# Shaping a minibinder against a tail assembly chaperone

The surface that this binder covers, on a tail assembly chaperone from Micrococcaceae, is mostly helical. It combines a nonpolar patch of leucines, a phenylalanine and an alanine with several acidic residues and the loop at the end of the chain.

Target sequence: MADAIKVTDSTKIPAGAKKPQDRKKKVVVEDGYRVLELRGVELRIREELFDDFELLDELSYVDENPGYSGRLLRRMVGQLKYNELIEKIRDEETGRVSIEAGAQLLADLLEAATPN

The starting minibinder, 88 residues long: SSRRARRRRAEAAMLYRMAFVPFRLKYRILARENGDAEAERQVEALTPENFYAAFDGAPERFAPIRESLRPKLERVRELLEEARREAA

Binder helix 1 lies across target residues F50 to D63 and E100 to T114, while binder helix 4 meets the stretch from E111 to N116. All structures here are computed, and the effect of each change is inferred from those predictions rather than measured. Each design is made from, and compared with, the best so far, called the working design.

## 1. M to A at position 14

Binder M14, in helix 1, rests against target F50, L55 and L56. Introduced into the working design, alanine produces a predicted loss in binding. No reliable pose emerges, so its contacts are unknown, but a methyl group is probably too short to cover this nonpolar patch. M14 stays.

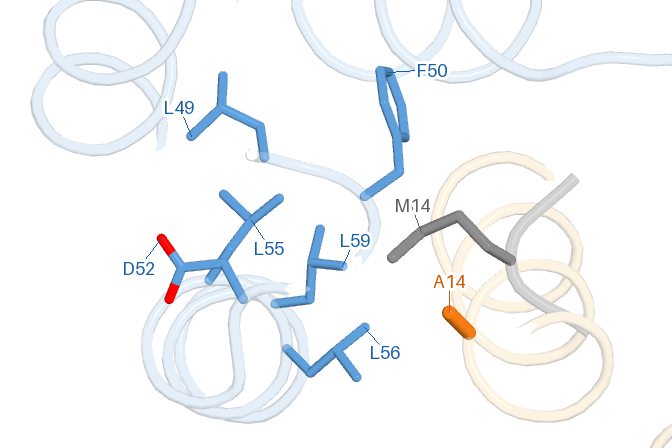
M to A at binder position 14, with the old side chain in gray, the new one in orange and target residues, including F50, L55 and L56, in blue. Only one of the repeated predictions is pictured each time, with dashes for its possible hydrogen bonds; the text goes by what most predictions agree on, which may be fewer bonds.

## 2. L to I at position 15

Binder L15, in helix 1, touches target T114. With isoleucine, predicted binding comes out about equal to that of the working design. The isomer keeps the contact. As the pose shifts, binder R17 gains a hydrogen bond to target S60, and binder K72 trades one to target T114 for one to N116, with no apparent net benefit. L15 stays.

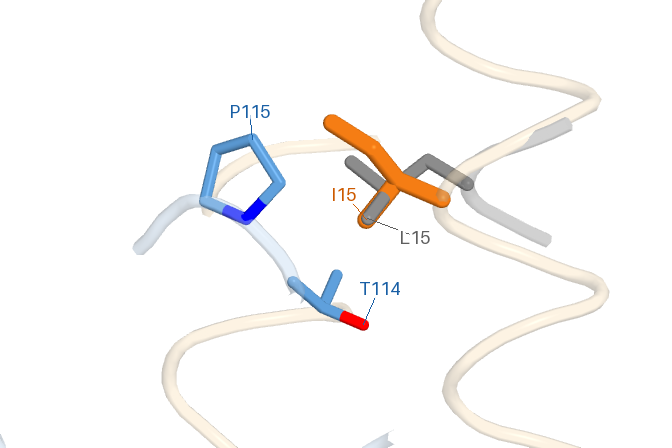
L to I at binder position 15, beside target T114 and P115.

## 3. M to I at position 18 and G to N at position 57

Binder M18, in helix 1, lies against target F50, L110 and T114, while binder G57, in helix 3, has no lasting target contact. The binder with both changes is a predicted hit comparable to the working design. Although the pose moves, I18 keeps the same partners and N57 gains none, suggesting that position 18 accepts another sizeable nonpolar residue. Neither change is kept.

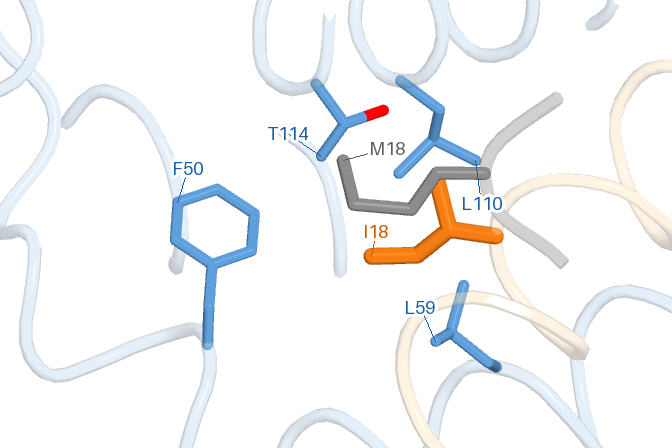
M to I at binder position 18, among target F50, L59, L110 and T114.

## 4. Y to I at position 52

Binder Y52, in helix 3, leans on I13 near the target's N-terminus. Relative to the working design, the isoleucine version is predicted to bind about the same. I52 has no consistent target contact, so the ring's packing probably contributes little. Y52 stays.

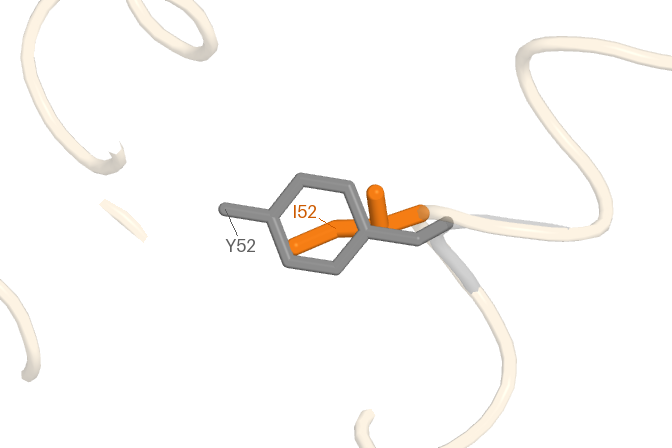
Y to I at binder position 52, with the old binder laid onto the new pose and no target residue near enough to draw.

## 5. E to R at position 33

Binder E33, far along helix 1, has no regular partner on the target. Introduced into the working design, arginine produces a predicted gain in binding. R33 forms a salt bridge with target E100, although binder R24 loses its bridge to target D63. Replacing a negative charge with a positive one near an acidic residue plausibly explains the gain. R33 is carried forward.

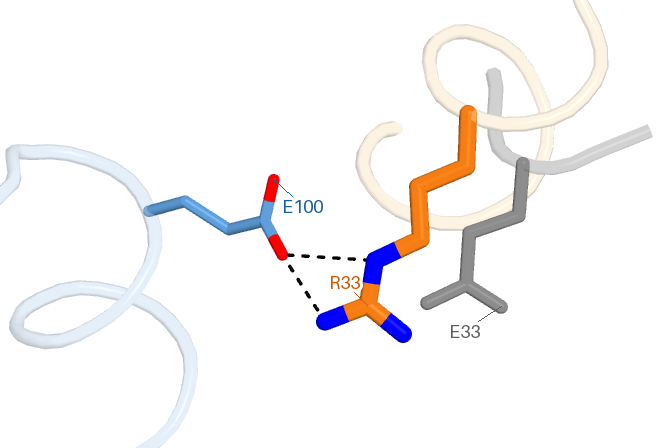
E to R at binder position 33, with target E100.

## 6. R to Y at position 17

In the working design, binder R17 in helix 1 contacts target L56. With tyrosine, computed binding comes out about equal. The ring spreads over target L56, L59 and S60, and the shifted pose restores the bridge from binder R24 to target D63. Binder Y52, however, leaves target K12 and I13. The extra packing apparently brings no net advantage, and the change is dropped.

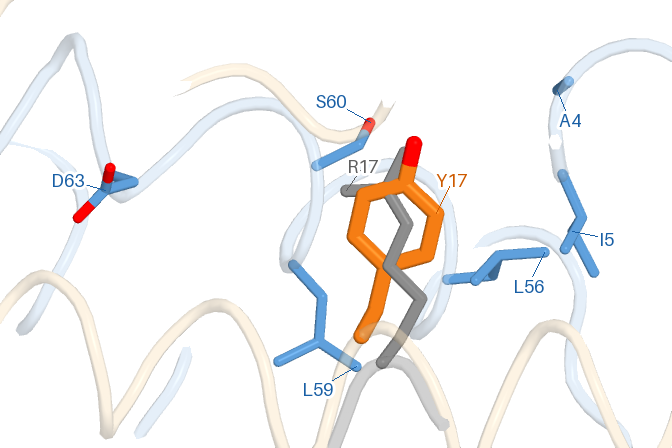
R to Y at binder position 17, near target L56, L59, S60 and D63.

## 7. P to K at position 22

Binder P22 sits within helix 1, against target A107 and L110. The binder with lysine is a far weaker predicted hit than the working design. Its pose is too uncertain to interpret, but a long, charged side chain probably fits badly against this close nonpolar surface. The change is discarded.

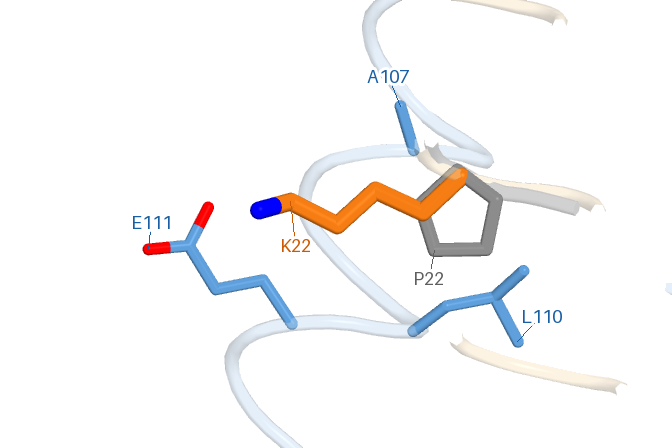
P to K at binder position 22, with target A107, L110 and E111.

## 8. R to M at position 17 and F to R at position 20

In helix 1, binder R17 touches target L56, and binder F20 touches target D63. Relative to the working design, the version with both changes is predicted to bind better.

In a shifted pose, M17 reaches target L56, L59, S60 and D63, and R20 forms a salt bridge with D63. That same aspartate gains packing from binder V21 and a bridge from binder R24, while binder Y52 leaves target K12 and I13. Methionine suits the leucines and arginine suits the acid, but this design cannot separate their contributions. Both are carried forward.

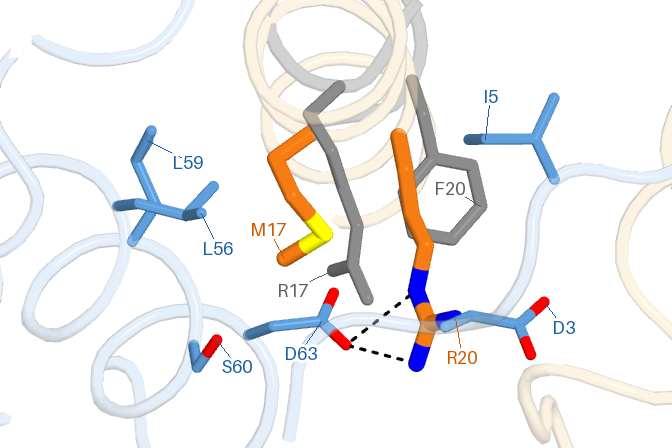
R to M at binder position 17 and F to R at position 20, near target L56, L59, S60 and D63.

## 9. R to S at position 20

Binder R20 now lies against target D63 and pairs with its charge. Introduced into the working design, serine produces no net change in predicted binding. S20 makes no lasting contact, and the pose shifts so that binder R24 packs against D63 but loses its hydrogen bond to that residue's backbone.

The R20 bridge thus seems dispensable. The previous gain may owe more to M17, or to removing phenylalanine from beside an acid. R20 stays.

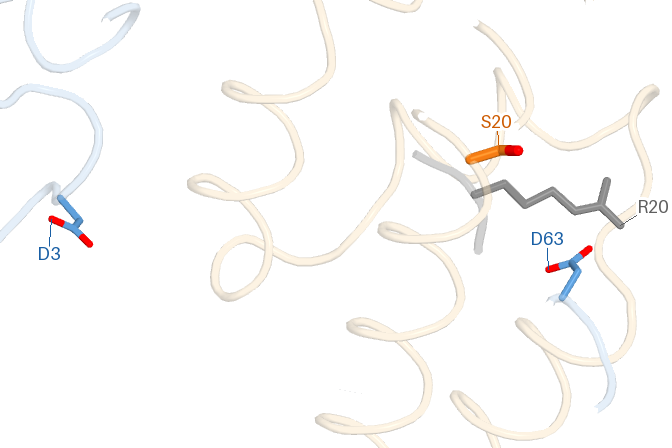
R to S at binder position 20, with target D3 and D63.

## 10. E to N at position 74

Binder E74, in helix 4, has no stable target contact in the working design. With asparagine, modelled binding comes out about equal. The pose moves, but N74 also finds no partner, so the charge here probably matters little. E74 stays.

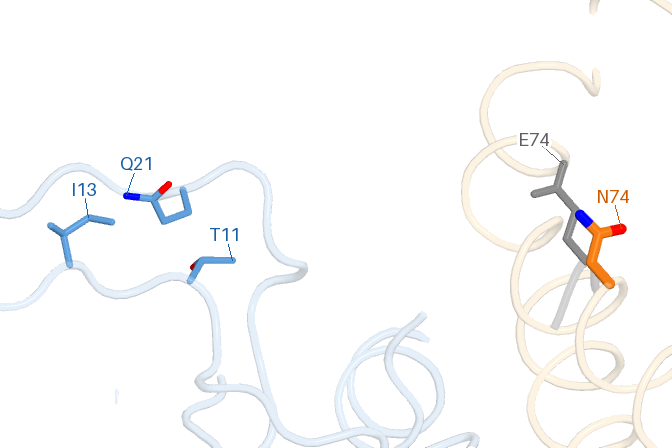
E to N at binder position 74, with target T11, I13 and Q21.

## 11. A to K at position 13 and K to S at position 72

Binder A13, in helix 1, only grazes target L56. Binder K72, in helix 4, lies against target E111 and T114 and hydrogen-bonds to their backbone. The binder with both changes is a predicted hit comparable to the working design.

In the altered pose, K13 rests on target L56, S72 merely brushes target T114 to N116, and binder M18 loses target T114. Either the K72 bonds are dispensable or K13 compensates for them. Neither change is kept.

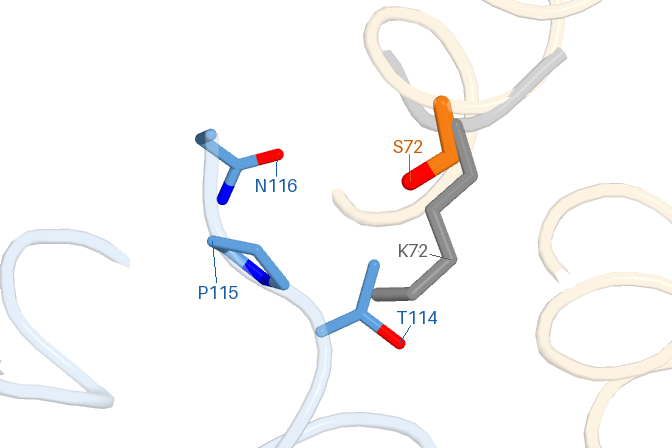
K to S at binder position 72, with the old binder laid onto the new pose, beside target T114, P115 and N116.

## 12. P to T at position 22

Binder P22 still contacts target A107 and L110. Relative to the working design, the threonine version is expected to bind better. T22 keeps only A107. Elsewhere, binder K72 gains hydrogen bonds to target T114 and the P115 backbone while nearing the like charge of target K25. Binder M17 loses target D63, and binder K26 loses its bridge to target D108.

Threonine is compact, unlike lysine, and supplies the backbone NH that proline lacks, so it may let helix 1 settle better without crowding the target. T22 is carried forward.

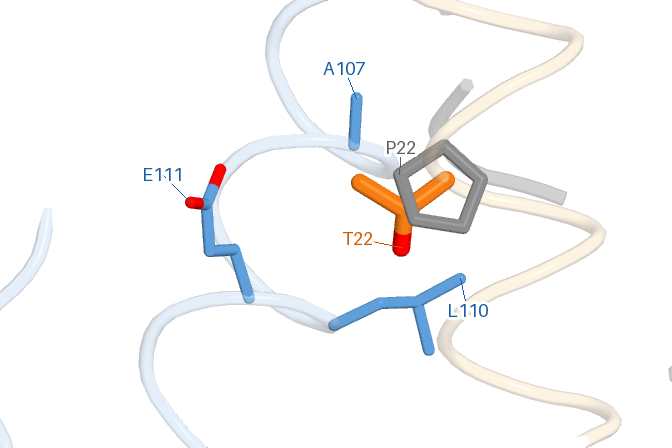
P to T at binder position 22, with target A107, L110 and E111.

## 13. K to F at position 72

Binder K72 now hydrogen-bonds to the target backbone at E111, T114 and P115, and to the side chains of T114 and N116. Introduced into the working design, phenylalanine produces a predicted loss in binding.

The ring rests on target E111 and T114 but cannot donate these bonds. Binder M18 also loses target T114, and binder P71 and R75 lose target N116. Serine was tolerated alongside K13 in an earlier background, so the cost may reflect nonpolar bulk as well as lost bonds. K72 stays.

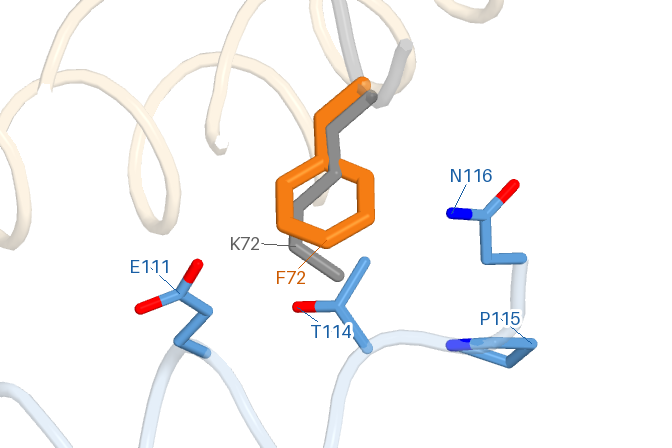
K to F at binder position 72, among target E111, T114, P115 and N116.

## 14. R to L at position 77

Binder R77, in helix 4, has no persistent target partner in the working design. With leucine, predicted binding comes out about equal. The pose shifts, L77 meets target V7 and S10, and binder K72 is no longer close to target K25. As at position 52, contact with the target's N-terminal stretch seems to count for little. R77 stays.

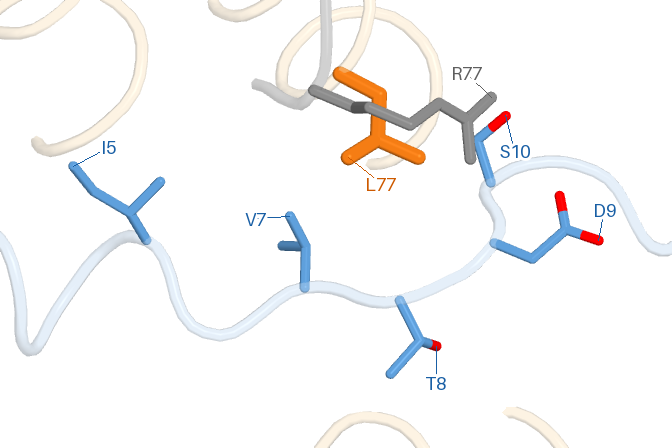
R to L at binder position 77, near target V7 and S10.

## 15. M to R at position 14

Binder M14 still covers target F50, L55 and L56. The binder with arginine is a much weaker predicted hit than the working design. R14 touches target F50 and L56, hydrogen-bonds to the F50 backbone and forms a salt bridge with target D51, but loses L55.

These polar bonds probably cannot repay the cost of stripping water from a charge at a nonpolar patch. Together with the alanine result, this suggests a need for both size and hydrophobicity. M14 stays.

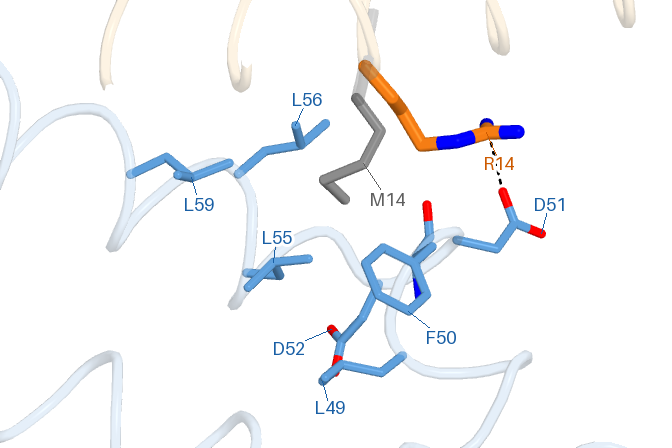
M to R at binder position 14, among target F50, D51, L55 and L56.

## 16. E to D at position 78

Binder E78, in helix 4, forms a salt bridge with target K24. Relative to the working design, the aspartate version is expected to bind about the same. The pose shifts and the shorter side chain loses the bridge, which therefore seems to add little. E78 stays.

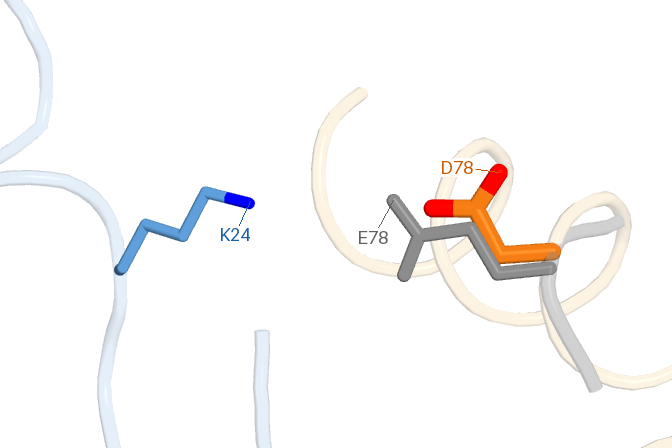
E to D at binder position 78, with target K24.

## What the target wants from a binder

The best overall is design 12, which is predicted to bind far better than the start and has a confidently modelled interface. It carries R to M at position 17, F to R at position 20, P to T at position 22 and E to R at position 33.

Final sequence: SSRRARRRRAEAAMLYMMARVTFRLKYRILARRNGDAEAERQVEALTPENFYAAFDGAPERFAPIRESLRPKLERVRELLEEARREAA

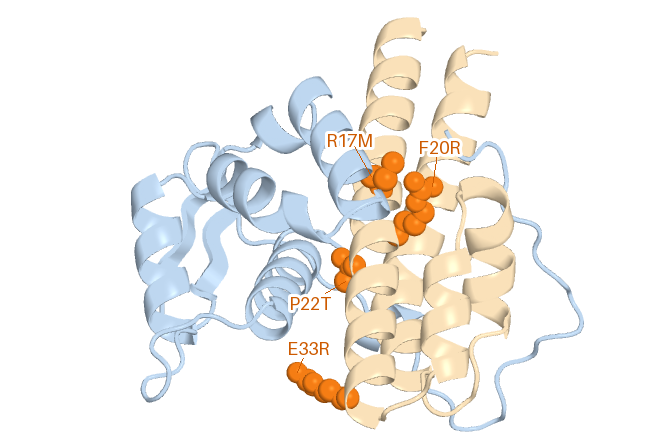
The final complex, with the target in pale blue, the binder in pale orange and side chains that differ from the start as orange spheres.

The predictions favor a nonpolar face on binder helix 1, where M14, M17, M18 and V21 cover target F50, L55, L56, L59 and L110. Position 14 does best with a long, uncharged side chain, and position 22 with a compact one such as threonine against target A107.

Around this core, they favor positive residues facing acids, most clearly binder R33 opposite target E100. Binder R20 and R24 both meet target D63, though R20 is replaceable. On helix 4, position 72 suits a polar residue such as lysine beside the target's terminal loop.

The changes to avoid, by these predictions, are alanine or arginine at binder position 14, lysine at 22 and phenylalanine at 72. Extra contacts with the target's N-terminal stretch offer little computed benefit.